The target is a phage tail terminator protein from Brevundimonas, or possibly one domain of it. Its binding site combines beta strands, a neighboring helix and the loops around them.

Target sequence: MSDLFTAIADRLAPLVSAAASVRAATSAAEVETEVLGPVPVVLVVPSGERWVEPREAGFQVSVAGRLGFSCVVAMTLPGGAPEWSAVRDQIRAALLGWTPDAPDAAGPVYAAGGRLLAYSAGDGGRWVHAFDFNLPAQATYGIQ

The starting design was a helical minibinder of 63 residues: SEERLEKILSFLEFSAEEQGLREEFERIKAKAEPKGRKKMLRSLRKFLLKKSGSPYNDSPFDD

Structure prediction before any mutation:
Amino acid sequence: MSDLFTAIADRLAPLVSAAASVRAATSAAEVETEVLGPVPVVLVVPSGERWVEPREAGFQVSVAGRLGFSCVVAMTLPGGAPEWSAVRDQIRAALLGWTPDAPDAAGPVYAAGGRLLAYSAGDGGRWVHAFDFNLPAQATYGIQ
Amino acid sequence: SEERLEKILSFLEFSAEEQGLREEFERIKAKAEPKGRKKMLRSLRKFLLKKSGSPYNDSPFDD
């Protein structure tokens, strides 16, 4: 069992043939560095967690919530919509409906939208676009 | 080049569709188009970046 973001990156890597690399990235500094590397690159980036009130049953406590992440994609400007659609479609095909084998993952991945994050003019231009996702989460632990 | 500008527009249209902003995107495009293609593309990029709340606002278009 891998941590969630490693599990997502491992799921994507063989399935997103349009990408030169797929990596987990957990800090803003890491994202900024990785989007400048060889492209197309896909970065799996945490985007937040939300947990609801605990539920107690027997000797266990359960909390439910949602785990958010984004696939941040950087590409040079050789293509327009068709190249971006191919990457998006491969990411969605790999993730939608899939339940990660990872701690606290409690259900399948859902799409949540997209965002244009950046444009950089250096070295042939570089566009950065996020594709957002979330999944149900649950944690259970014993009462001590 | 004109070819690069068409590719940029195509990508911005893709991004607008992904964000569910196509209707407002088309309104801005129509309003800005008479001012020239580069100005139109800057306006559309600014609109999409503003809607995303992106911290990665960056350089103007070169082409």

Every structure and binding effect described here was computed rather than measured. A script made each variant from the running best. Replacements are always in the binder, and residues numbered above 63 always belong to the target.

## Variant 1: Ser15Asn

Ser15, in the binder's first helix, hydrogen-bonded to target His129. The short version for Ser15Asn: likely worse binding. The variant could not be placed reliably on the target, so contacts offered no explanation, and serine stayed.

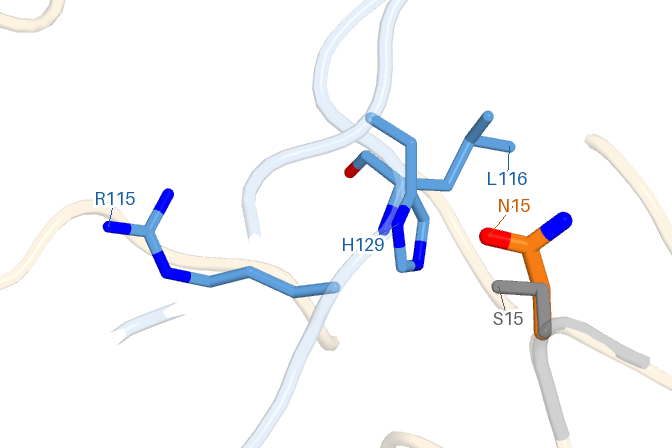
Ser15Asn near target Arg115, Leu116 and His129, with the old side chain gray, the new one orange and target residues blue. Throughout, dashed lines are the polar contacts of just the one model drawn; only those that persist from model to model count as bonds in the text.

## Variant 2: Pro60Phe

Pro60, in the binder's tail loop, only grazed target Tyr119 and Ala121. Carrying Pro60Phe, the binder was predicted to bind better than the running best, and the replacement was kept. The new ring found no consistent partner in this model, leaving the gain unexplained.

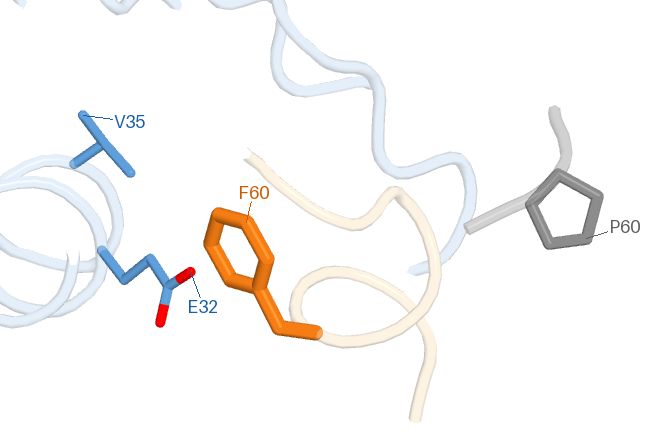
Pro60Phe near target Glu32 and Val35, with the old binder laid onto the new pose.

## Variant 3: Phe11Ala

Phe11, in the first helix, nestled among target Trp84, Leu116, Trp127 and His129. In the Phe11Ala variant, the binder's predicted hold on the target was weaker. Alanine reached only Trp127, probably leaving this largely aromatic patch underfilled. Phe11 stayed.

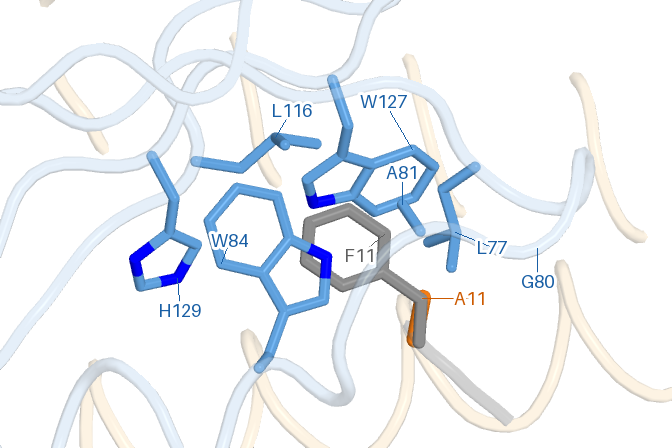
Phe11Ala among target Trp84, Leu116, Trp127 and His129.

## Variant 4: Asp62Glu

Asp62, near the tail's end, had no stable contact with the target. Asp62Glu, when compared with the running best, produced about equivalent predicted binding and was not adopted. The longer acid just brushed Ala121, consistent with a peripheral position.

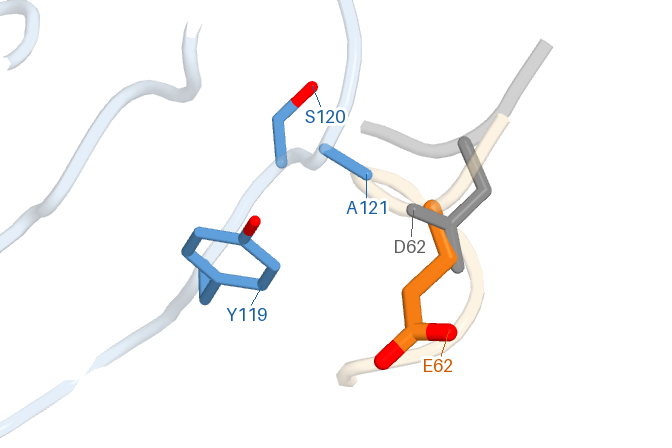
Asp62Glu near target Tyr119, Ser120 and Ala121.

## Variant 5: Arg45Asn

Arg45, in the third helix, lay against target Tyr119 and Trp127. The model said Arg45Asn weakened the interface, so it was dropped. Asparagine lost both rings and merely skimmed Leu116. It was probably too short and polar to substitute for arginine's long carbon stem.

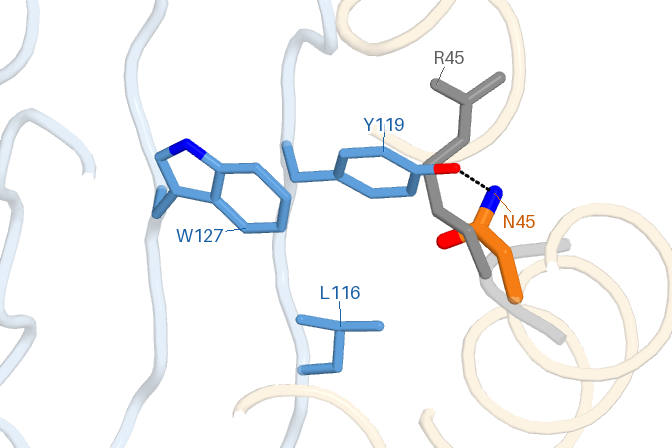
Arg45Asn beside target Leu116, Tyr119 and Trp127.

## Variant 6: Leu49Met

Leu49, a turn further along that helix, rested on target Leu116 and Leu117. The short version for Leu49Met: likely better binding, and a new running best. Methionine met Leu116 and Ala118, while binder Ser52 gained packing against Leu116 and Phe11 against Leu77. A flexible, unbranched side chain may have fitted the strand's surface more closely.

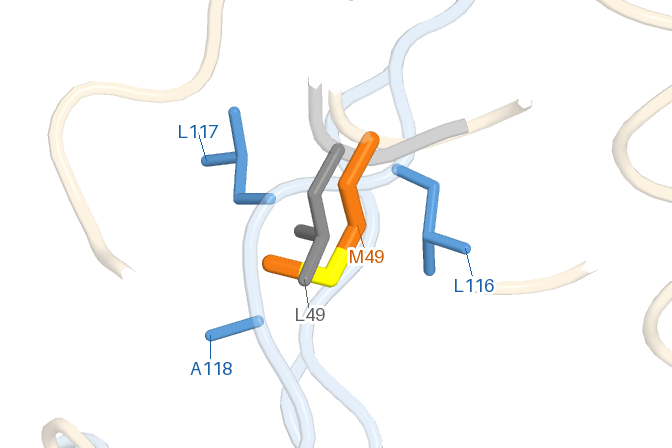
Leu49Met against target Leu116, Leu117 and Ala118.

## Variant 7: Glu18Thr/Ile28Val/Arg45Leu

Glu18, in the first helix, formed a salt bridge with target Arg88 and also touched His129 and Phe131. Ile28, in the second helix, had no regular target partner, and Arg45 still lay against Tyr119 and Trp127. Carrying Glu18Thr/Ile28Val/Arg45Leu, the binder was predicted to bind better than the running best, so all three went forward.

Thr18 hydrogen-bonded to Arg88 and retained His129 and Phe131, Leu45 covered the same rings as arginine, and Val28 remained off the interface. Binder Asn57 also gained a backbone hydrogen bond to Tyr119. Leucine plausibly suited the aromatic surface, but no single replacement can take the credit.

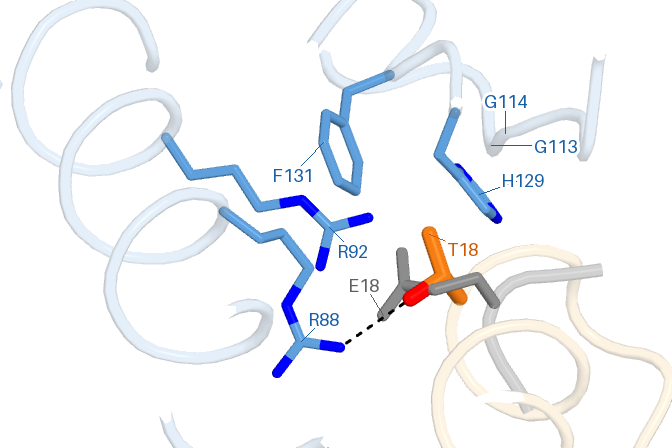
Glu18Thr near target Arg88, Arg92, His129 and Phe131.

## Variant 8: Lys7Ala/Phe11Leu/Leu49's successor Met49Phe

Lys7, in the first helix, touched target Pro78 and hydrogen-bonded to its backbone. Phe11 contacted Leu77, Trp84, Leu116, Trp127 and His129, and Met49 lay on Leu116 and Tyr119. In the Lys7Ala/Phe11Leu/Met49Phe variant, the binder's modelled hold was far weaker, and the set was discarded.

Ala7 touched Leu77, Leu11 kept only the tryptophans, and Phe49 spread over Leu116, Leu117 and Ala118. Losing the ring at position 11 was a likely contributor, given Phe11Ala, though the effects were not separated.

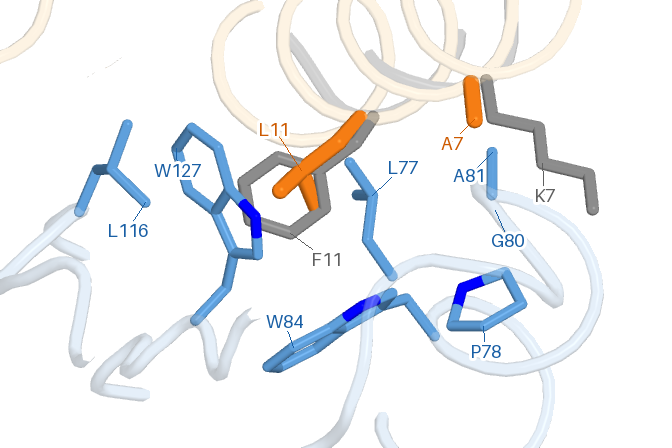
Phe11Leu and Lys7Ala near target Leu77, Pro78, Trp84 and Trp127.

## Variant 9: Lys7Ala/Gln19Met

Lys7 still held target Pro78, while Gln19, further along the first helix, sat against Gly114 and Arg115. Lys7Ala/Gln19Met, compared with the running best, produced tighter predicted binding, and both were kept.

Ala7 only skimmed the stretch from Leu77 to Ala81, and Met19 rested on Gly114. Methionine may have suited the exposed surface over glycine, but the contacts did not clearly explain the gain or assign it to either replacement.

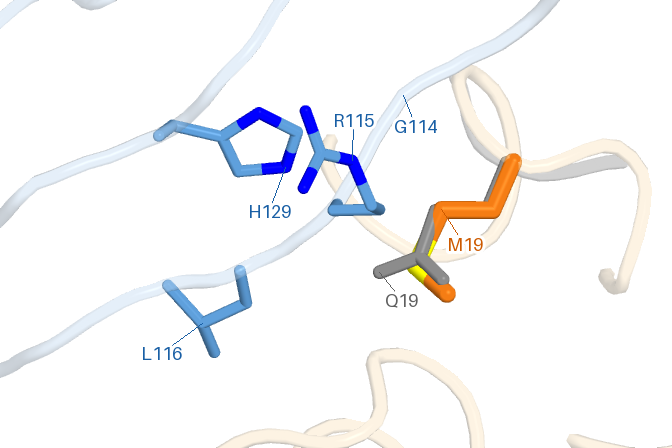
Gln19Met near target Gly114, Arg115, Leu116 and His129.

## Variant 10: Phe14Ala

Phe14, in the first helix, pressed against Trp84, Ser85 and Arg88 on the target's helix and Phe131 on a strand. The model said Phe14Ala greatly weakened the interface, so Phe14 stayed. Alanine kept Trp84 and made a backbone hydrogen bond to Arg88, but a methyl group presumably could not fill the space between helix and sheet.

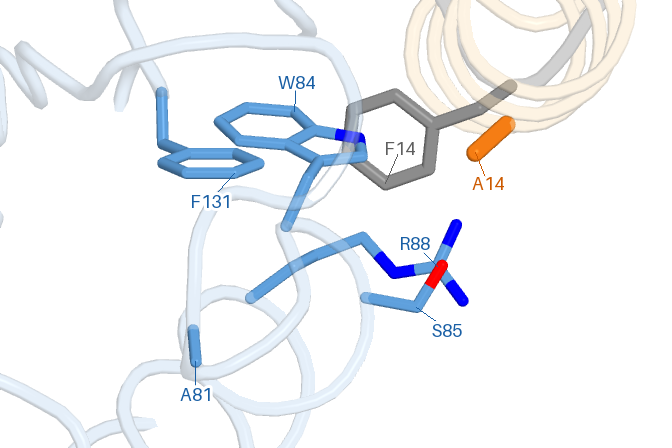
Phe14Ala among target Trp84, Ser85, Arg88 and Phe131.

## Variant 11: Phe60Tyr

By now, the tail's Phe60 had settled against target Tyr119, Ser120, Ala121 and Trp127. The short version for Phe60Tyr: likely no change in binding. Tyrosine had the same partners, suggesting that the ring did the work and the hydroxyl added little. Phe60 remained.

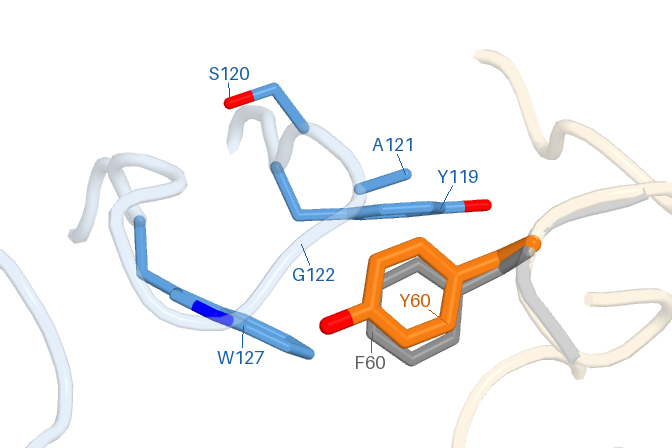
Phe60Tyr beside target Tyr119, Ser120, Ala121 and Trp127.

## Variant 12: Ser10Ile

Ser10, in the first helix, hydrogen-bonded to the backbone of target Ala81. Carrying Ser10Ile, the binder was expected to bind much like the running best, which kept its serine. Isoleucine leaned on Ala81 instead, apparently an even trade of a hydrogen bond for nonpolar contact.

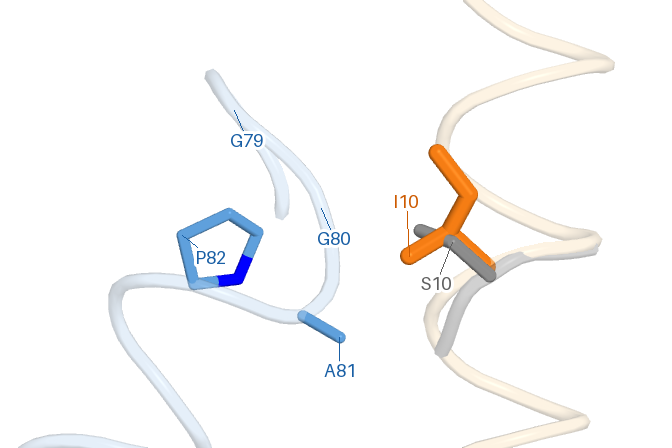
Ser10Ile near target Gly79, Gly80, Ala81 and Pro82.

## Variant 13: Leu48Tyr

Leu48, in the third helix, made only glancing contact with target Leu116. In the Leu48Tyr variant, the binder's computed hold was far weaker, and leucine stayed. Tyrosine did pack against Leu116, but binder Ser52 lost its packing there, and Ser54's hydrogen bond moved from the backbone of Leu116 to that of Leu117. The bulkier ring may have crowded its neighbors.

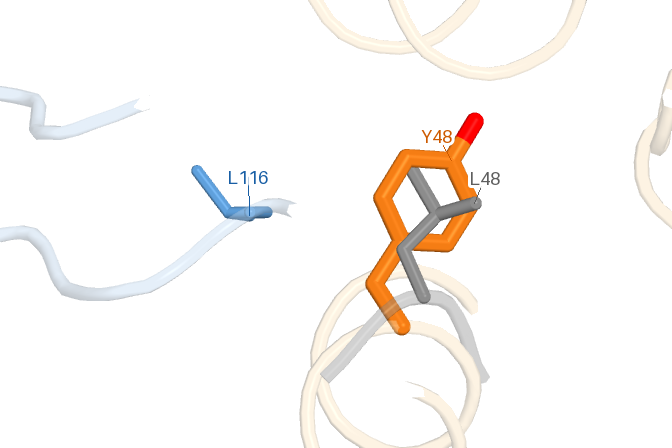
Leu48Tyr beside target Leu116.

## Variant 14: Arg4His/Met19Leu/Tyr56Ser

Arg4, early in the first helix, hydrogen-bonded to the backbone of target Gly122. Met19 rested on Gly114, and the tail's Tyr56 grazed Tyr119. Arg4His/Met19Leu/Tyr56Ser produced much looser predicted binding than the running best and was rejected.

His4 lost the hydrogen bond and only brushed Leu77, while Leu19 and Ser56 kept their predecessors' contacts. Histidine's shorter reach was one possible cause, although the other replacements could also have mattered.

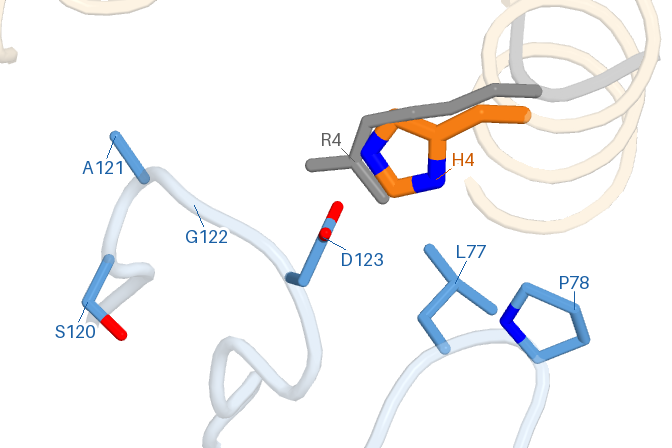
Arg4His near target Leu77, Ala121, Gly122 and Asp123.

## Variant 15: Ile8Val/Ser10Pro/Met19Val

Along the first helix, Ile8 touched target Trp127, Ser10 bonded to Ala81's backbone and Met19 covered Gly114. The model said Ile8Val/Ser10Pro/Met19Val weakened the interface, so none was kept.

Val8 no longer reached Trp127, Pro10 lost the hydrogen bond, and Val19 still met Gly114. Proline may also have distorted the helix, but the blame could not be apportioned.

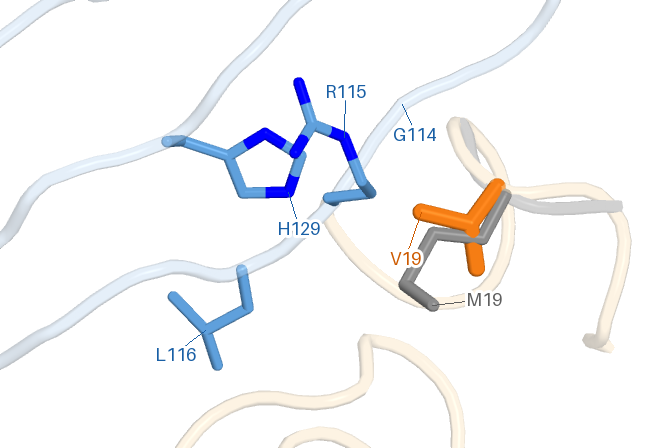
Met19Val near target Gly114, Arg115, Leu116 and His129.

## Variant 16: Leu45Ala/Asn57Asp

Leu45 covered target Tyr119 and Trp127, while the tail's Asn57 lay against Tyr119 and made a backbone hydrogen bond to it. The short version for Leu45Ala/Asn57Asp: likely far worse binding. The pair was dropped.

Ala45 kept only Tyr119, Asp57 scarcely reached it, and binder Phe60 lost both rings. Together, the replacements probably loosened the cluster around these target aromatics.

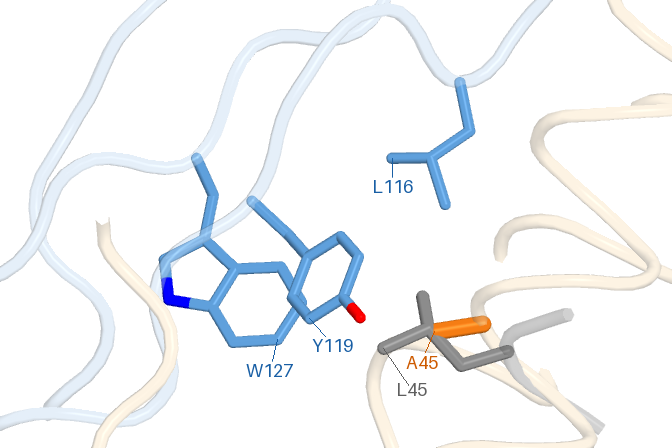
Leu45Ala beside target Leu116, Tyr119 and Trp127.

## Variant 17: Leu45Asp

Here Leu45, lying against target Tyr119 and Trp127, was replaced alone. Carrying Leu45Asp, the binder was predicted to bind far worse than the running best, so leucine stayed.

Aspartate retained only Tyr119. The binder shifted, and its Arg4, Ser54 and Asn57 lost their hydrogen bonds to the target. A short, charged side chain was probably costly to bury against aromatic rings.

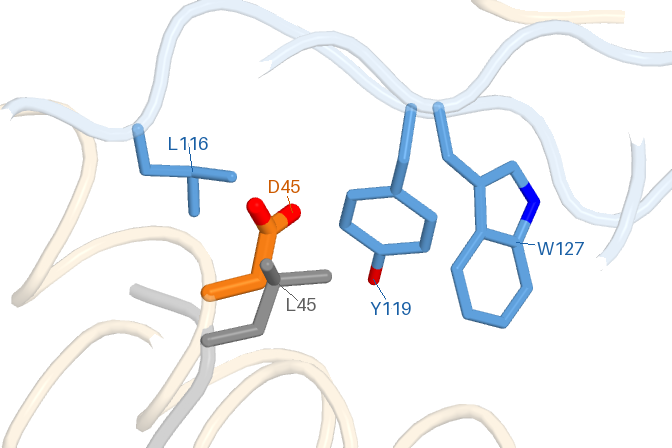
Leu45Asp beside target Leu116, Tyr119 and Trp127.

## What this target wants

The overall best design came from variant 9: SEERLEAILSFLEFSAETMGLREEFERVKAKAEPKGRKKMLRSLLKFLMKKSGSPYNDSFFDD

It carried Lys7Ala/Glu18Thr/Gln19Met/Ile28Val/Arg45Leu/Leu49Met/Pro60Phe and was predicted to bind far better than the start, with a confidently modelled interface.

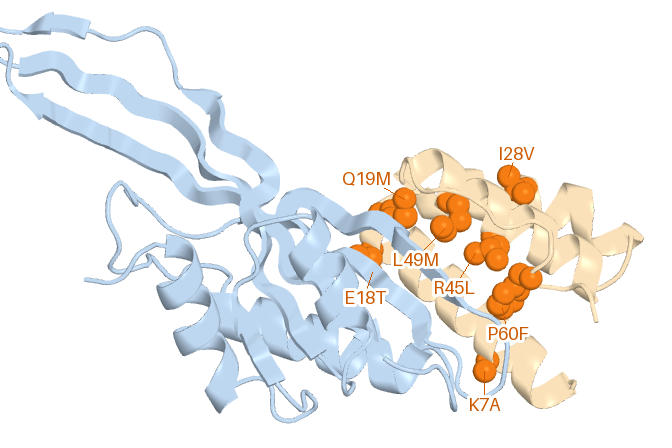
The final complex, with the target pale blue, the binder pale orange and side chains that differ from the start as orange spheres.

In the binder's first helix, the predictions favored large aromatic side chains: Phe11 against target Trp84 and Trp127, and Phe14 between the target's helix and Phe131. They also preferred serine to asparagine at position 15, beside His129. Ala7, Thr18 and Met19 belonged to favorable combinations, while the case for keeping Arg4 and Ile8 rested on grouped replacements.

In the third helix and tail, they favored enough nonpolar reach at position 45 to cover both Tyr119 and Trp127, a flexible methionine at 49 over Leu116, and either phenylalanine or tyrosine at 60. Hydrogen bonds from Ser52, Ser54 and Asn57 ran along the same target strand. Isoleucine at 10 and glutamate at 62 were tolerated.

The predictions argued against shrinking the rings at 11 or 14, putting a bulky tyrosine at 48, or placing a short polar or acidic side chain at 45.